# Substitutions in a minibinder against a gingipain propeptide domain-containing protein

The surface that the binder covered was a mix of strands and loops, with methionine, leucine and aromatic side chains lying among polar and charged ones. It belonged to a bacterial gingipain propeptide domain-containing protein.

Target sequence: MNRNAVLSACLVFLGVCMTDMRAEGSTIVTRSLKQIVDGSEFIFEGRAVSKEVRPSLVSGMPFTYFTFEILEVVKGIYPYPTIEIAYMGGPSGELTLKVSDMRMPEVGERGIYFAENLENQQIHPLVGWQQGHYLIYPNAKTGRDTVVPAQYETAGIRGRALMTTHGIPLDDFKQNIQDIMGEGR

Starting minibinder, 69 residues: MIRFYLEAFKLFFERQYVDYEIEPSDEDDGLYVVVRRDNDGYREYLYITVKQLDDNTIEIKVSIKLVEV

A model of the two together, with the target as the first chain:
């Protein structure tokens, strides 16, 4: 038996055992809605109206800056009609910075966004990453806008198909957030 | 190329995560352990791997763990 083959097998085995990061993506702790609400300094309903990739003035690394039109502030105080939220990554010059399992907003979407804070630029701006991201779709059958968790959208399953399995009325969802905020008084 | 970005990430974590501690990793090339802080009996660890995928692409992977303390 070749001694180099044995060492190679051990190194590959140890490499697989040493890091969960050898899996194909990022591993984010599952959080309850209460944990997400409590961990958010700012929660808003918005529409993503534009994006721009540029180097961060703080770090020099590429960030994708999304401009949202604010439709309603659910938690926190923010008296302006738009907000810019930055997600790490994107193409900038010759560099592309990619964050595994980063699901950035799509321009034109409407959603509820659970921002951890507005003071510090982070890898992902939302509490629990995709768990702090909900998409809003109109529902012509009920006349009530419907919220679905963004984490359940895939390339093969889009938000309208998800409304029947994961959707709840937007006003009920906002009431749930308000109830949680009342518990923390 | 990867070495330059590893230094940039170190500076980013030190500047952006004021409430965090940066702990040394046994791996020099692209693993950082960022301790966000203790909160209500839990310690949050971010395990961050920086890897060069090709000549122009850097990938970040993040694994988050909560440990009761």
């Amino acid at each position: 038996m070749n001694r180099n083959a044995v060492l190679s097998a051990c190194l590959v085995f140890l490499g697989v055992c040493m890091t969960d990061m050898r899996a194909e993506g990022s591993t984010i702790v599952t959080r309850s809605l209460k944990q997400i609400v409590d961990g958010s300094e700012f929660i808003f309903e918005g529409r993503a109206v534009s994006k721009e990739v540029r180097p961060s003035l703080v770090s020099g690394m590429p960030f994708t800056y999304f401009t949202f039109e604010i439709l309603e502030v659910v938690k926190g105080i923010y008296p302006y009609p738009t907000i810019e939220i930055a997600y790490m990554g994107g193409p900038s010059g010759e560099l592309t910075l990619k964050v595994s399992d980063m699901r950035m907003p799509e321009v034109g979407e409407r959603g509820i966004y659970f921002a951890e804070n507005l003071e510090n630029q982070q890898i992902h701006p939302l509490v629990g990453w995709q768990q702090g991201h909900y998409l809003i779709y109109p529902n012509a059958k009920t006349g009530r806008d419907t919220v679905v968790p963004a984490q359940y959208e895939t390339a093969g399953i889009r938000g309208r198909a998800l409304m029947t399995t994961h959707g709840i009325p937007l006003d009920d969802f906002k009431q749930n957030i308000q109830d949680i905020m009342g518990e923390g008084r | 190329m990867i070495r330059f970005y590893l230094e940039a990430f170190k500076l980013f974590f030190e500047r952006q995560y004021v409430d965090y501690e940066i702990e040394p990793s046994d791996e020099d090339d692209g693993l950082y352990v960022v301790v966000r802080r203790d909160n209500d009996g839990y310690r949050e660890y971010l395990y961050i791997t920086v890897k060069q995928l090709d000549d122009n692409t850097i990938e970040i992977k993040v694994s988050i763990k909560l440990v009761e303390v």

The binder's first helix lay against target Met61, Phe63, Met88 and Ile123, while its third strand paired with the target backbone around Thr96 to Ser100 and at Thr27. All structures, and every verdict on whether binding rose, fell or held, came from computation rather than measurement. Each mutant was made from the best design so far and compared with it.

1. I60S replaced a third-strand isoleucine that rested against target Leu97 and Val99. Computed binding went down. Ser60 kept the backbone hydrogen bonds to target Lys98 and Ser100, but the packing disappeared and the binder shifted. New contacts elsewhere apparently could not make up for the missing hydrophobic side chain.

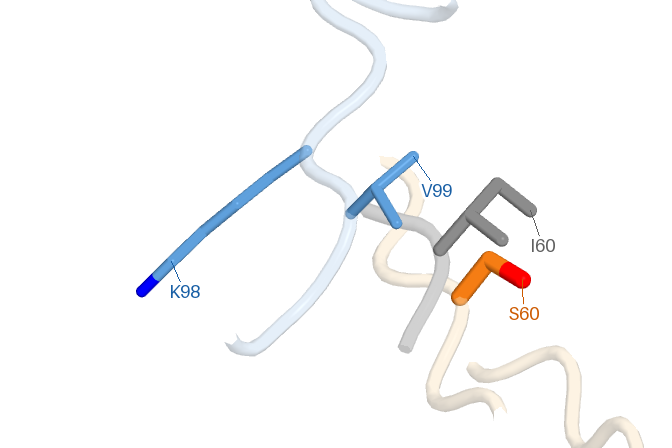
I60S beside target Lys98 and Val99, with the old binder overlaid on the new pose, the old side chain gray, the new one orange and target residues blue. Each close-up shows one of several predicted models, with close polar atoms joined by dashes; the description keeps to bonds found in a majority of the models.

2. S63T added a methyl group to a third-strand serine that grazed target Met21 and Thr27. Predicted binding was about the same, and the starting design stayed. Thr63 only brushed target Ser26, suggesting that neither side chain contributed much.

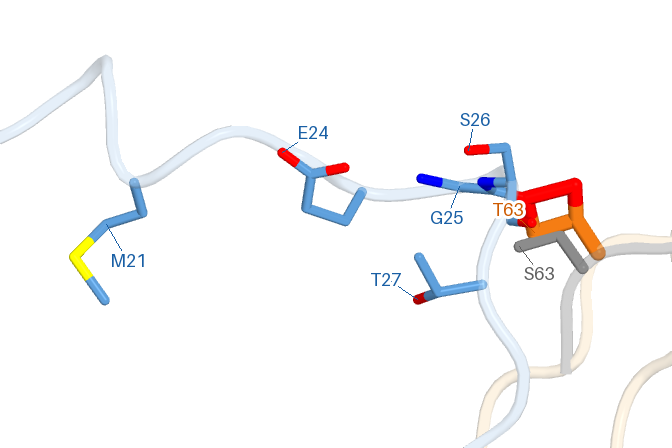
S63T with target Met21, Glu24, Gly25, Ser26 and Thr27.

3. V34I enlarged a first-strand valine that had no lasting contact with the target. The substitution was computed to be favorable and was carried forward. Ile34 made no lasting contact either, but the binder moved: its Arg37 gained a salt bridge to target Glu116, and its Phe9 left target Met88. These contacts did not clearly explain the gain.

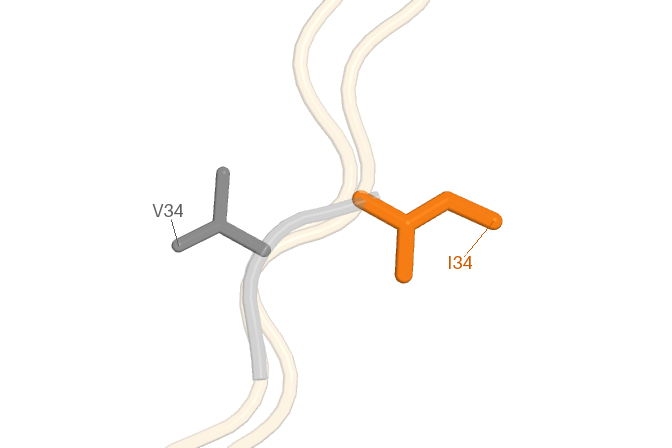
V34I, with no target residue near enough to draw.

4. Y5E put an acid in the first helix, where tyrosine had leaned on target Leu95. This mutant was a poorer predicted binder. Glu5 found no stable partner, probably because a carboxylate is a poor substitute for an aromatic ring beside leucine.

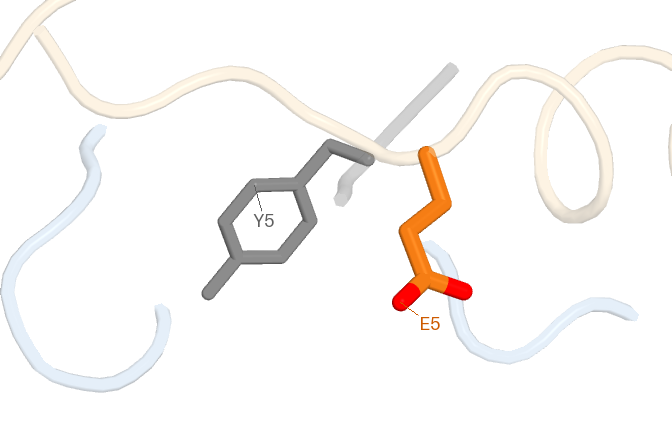
Y5E, with the old binder overlaid on the new pose and no target residue in range.

5. Q16H changed a first-helix glutamine that by then only skimmed target Asn120, Gln121 and Gln122. Computed binding held roughly level, and glutamine was retained. His16 packed against and hydrogen-bonded to target Asn120 and Gln121, while binder Phe12 lost target Met61. Gains and losses may have cancelled.

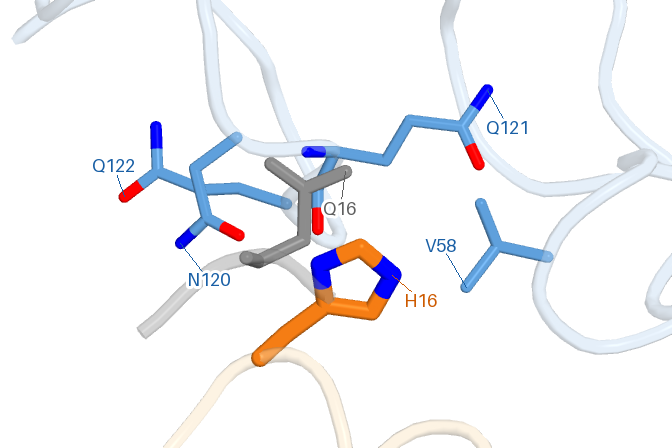
Q16H with target Val58, Asn120, Gln121 and Gln122.

6. Y42R removed a second-strand tyrosine that lay against target Gln35 and hydrogen-bonded to it. The result was a predicted loss. Arg42 scarcely reached that glutamine, so the rigid ring probably held the contact better than a flexible, charged chain could.

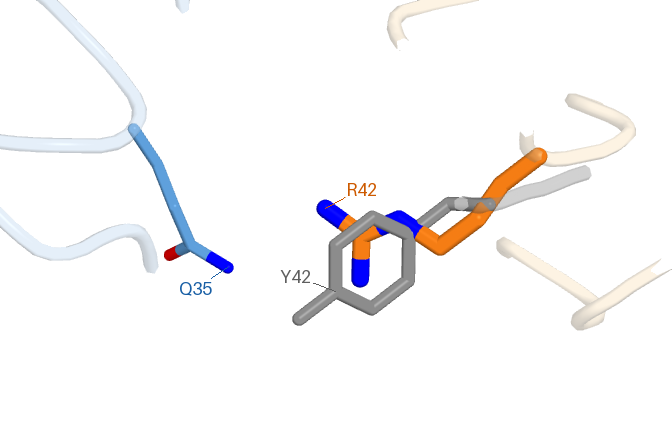
Y42R beside target Gln35.

7. Y5W offered a larger ring in place of the helix tyrosine touching target Leu95. By the model, binding was essentially unchanged, and tyrosine stayed. Trp5 kept that contact and also reached target Met61, Pro62 and Ser92. Taken with Y5E, this suggested that covering the leucine mattered and further reach added little.

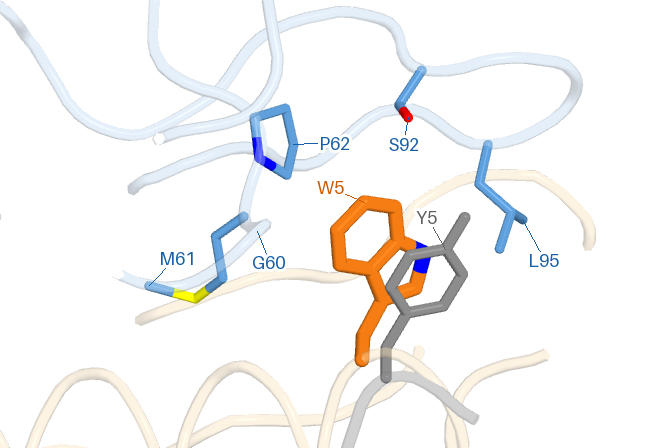
Y5W with target Gly60, Met61, Pro62, Ser92 and Leu95.

8. R37Y replaced the first-strand arginine that had formed a salt bridge with target Glu116. The mutant was less likely to bind, by the model. Tyr37 made no persistent contact, and the binder shifted. Losing the charge pair was a plausible cause, though gaining it in the S63T mutant had brought no evident benefit.

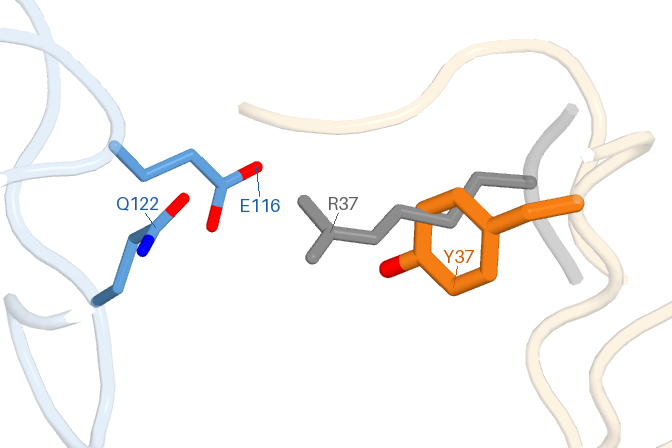
R37Y with target Glu116 and Gln122.

9. E44A trimmed a second-strand glutamate that was salt-bridged to target Arg31. Computed binding went down sharply. Ala44 had no steady partner, the binder moved, and its Arg37 also parted from target Glu116. The helix gained some packing, but the lost charge pairs seemed to outweigh it.

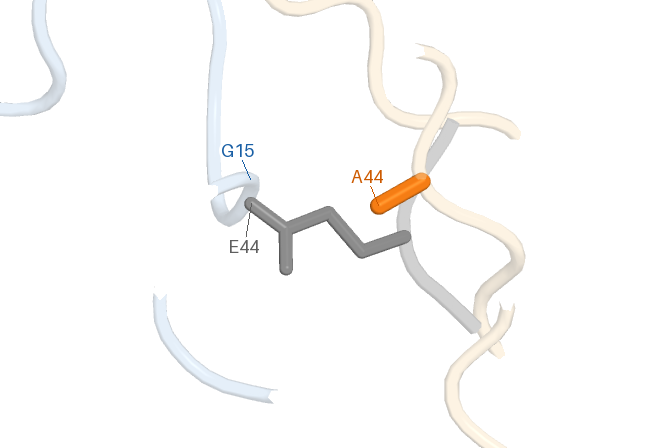
E44A near target Gly15, with the old binder overlaid on the new pose.

10. I60Q placed a longer, polar side chain where isoleucine met target Leu97 and Val99. It was computed to be unfavorable. Gln60 preserved the backbone pairing and the valine contact but lost the leucine. As with serine, a polar group probably suited this hydrophobic spot poorly.

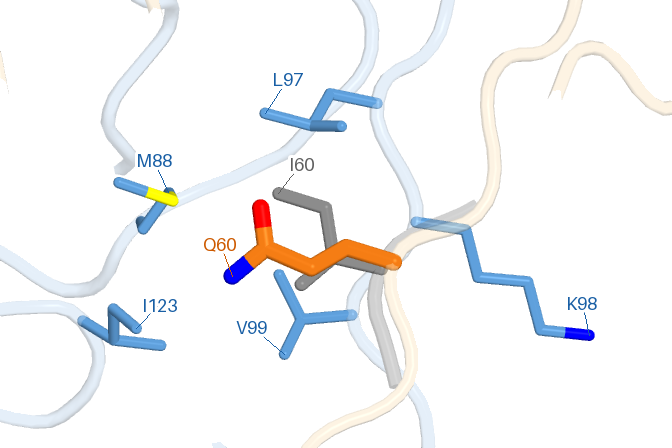
I60Q, overlaid on the new pose, with target Met88, Leu97, Lys98, Val99 and Ile123.

11. I60Y exchanged the same isoleucine, against target Leu97 and Val99, for an aromatic residue. The predicted loss was large. Tyr60 kept the backbone bonds and touched target Met61, Met88 and Leu97, but gave up Val99. The binder shifted, and its Ile58 and Val62 lost target Leu95 and Ile123, respectively. The ring may have been too bulky for the strand to sit properly.

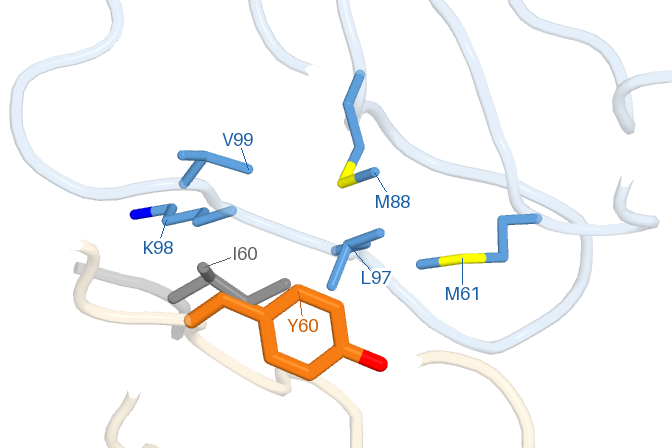
I60Y, overlaid on the new pose, with target Met61, Met88, Leu97, Lys98 and Val99.

12. I64K introduced a charge at a third-strand isoleucine that contacted target Ile28 and paired with the backbone of target Thr27. This made a poorer predicted binder. Lys64 lost both interactions and merely grazed target Trp129. A branched, hydrophobic side chain probably helped hold this stretch of strand in place.

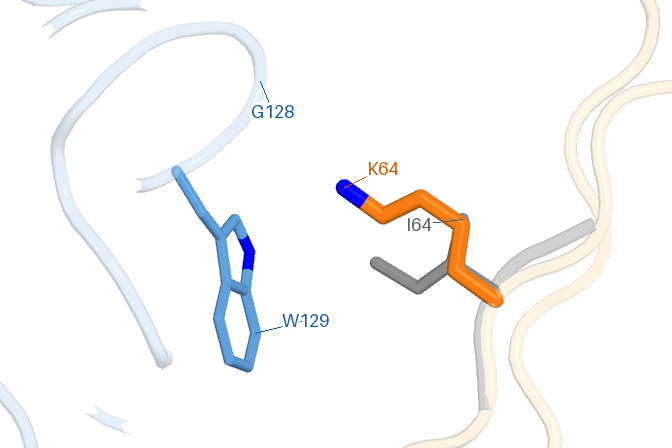
I64K, overlaid on the new pose, with target Gly128 and Trp129.

13. F12V shrank a first-helix phenylalanine nestled among target Met61, Phe63, Met88, Gln122 and Ile123. By the model, the mutant was far less likely to bind. Val12 made only glancing contacts, the binder moved, and its Ile58 lost target Leu95. Valine was presumably too short to fill the space left by the ring.

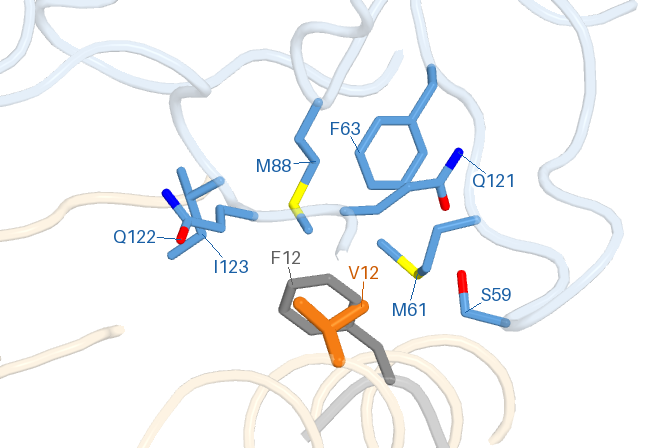
F12V with target Ser59, Met61, Phe63, Met88, Gln121, Gln122 and Ile123.

14. F9M replaced the phenylalanine one helical turn earlier, which touched target Met61 and Leu97. Computed binding fell. Binder Met9 retained only the methionine contact, and the pose changed. Hydrophobicity alone seemed insufficient, perhaps because a broad ring spanned both residues better than a slender chain.

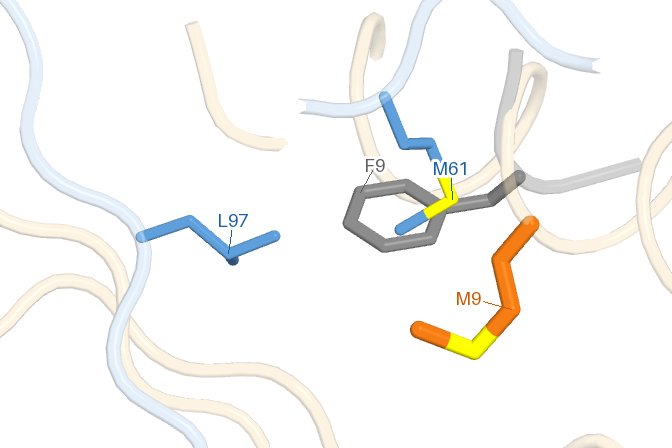
F9M with target Met61 and Leu97.

15. K61N shortened a third-strand lysine that lightly touched target Glu24, Ser26 and Ser100. It brought a predicted gain and joined V34I in the best design so far. Asn61 settled against target Gly25 and hydrogen-bonded to target Ser100. Elsewhere, binder Phe9 regained target Met88 and binder Tyr17 regained target Gln122 and Ile123, although binder Arg37 lost its salt bridge. The compact amide probably fitted these loops better than lysine.

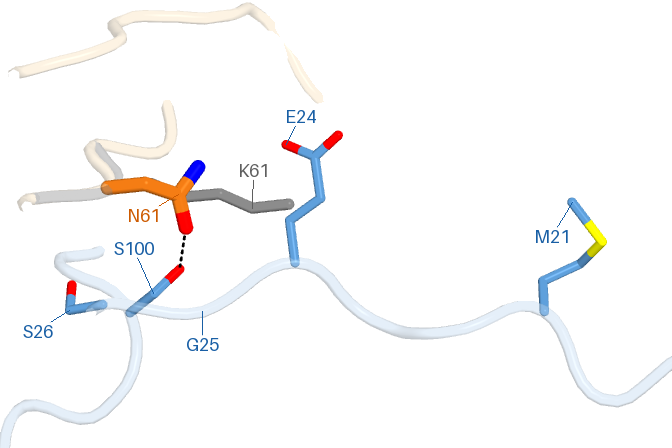
K61N with target Met21, Glu24, Gly25, Ser26 and Ser100.

16. E59L put a hydrophobic side chain where a third-strand glutamate hydrogen-bonded to target Ser100. The substitution was computed to be strongly unfavorable. Leu59 lay against target Lys98 and Ser100 but could not supply that bond. Binder Tyr17 also lost its contacts, and binder Ile64 lost a backbone bond to target Val29, suggesting that the polar contact helped align the wider interface.

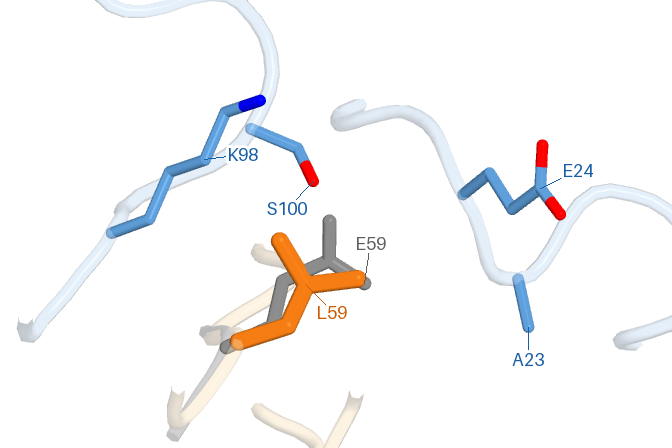
E59L with target Ala23, Glu24, Lys98 and Ser100.

The best design overall carried V34I and K61N. It was a far better predicted binder than the starting design, and its interface was modelled with confidence.

Final sequence: MIRFYLEAFKLFFERQYVDYEIEPSDEDDGLYVIVRRDNDGYREYLYITVKQLDDNTIEINVSIKLVEV

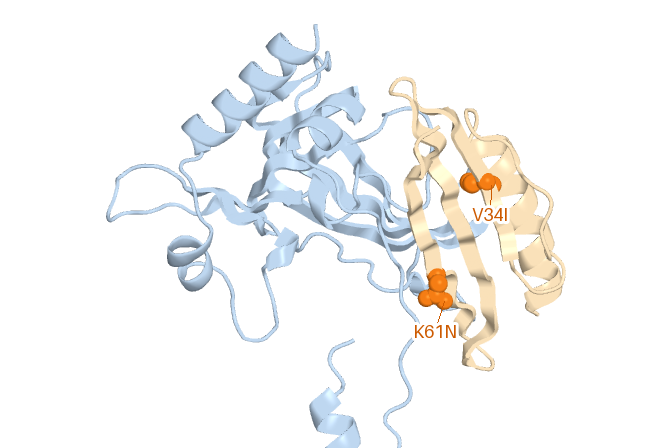
The whole final complex, with the target pale blue, the binder pale orange and the side chains from V34I and K61N as orange spheres.

The predictions favored a binder that paired a strand with the target backbone and covered the neighboring hydrophobic surface with aromatic residues from a helix. On the helix, that meant Phe12 among target Met61, Phe63, Met88 and Ile123, Phe9 reaching target Leu97, and tyrosine or tryptophan at position 5 over target Leu95. On the strand, they favored branched, hydrophobic Ile60 and Ile64, with polar Glu59 and Asn61 hydrogen-bonding to target Ser100.

Elsewhere in the binder, they favored acidic Glu44 opposite target Arg31, Tyr42 beside target Gln35, arginine over tyrosine at position 37 and, for unclear reasons, isoleucine at position 34. They argued against polar or charged replacements at the hydrophobic contacts, and most strongly against shrinking Phe12, putting a bulky ring at position 60, or making Glu44 or Glu59 nonpolar.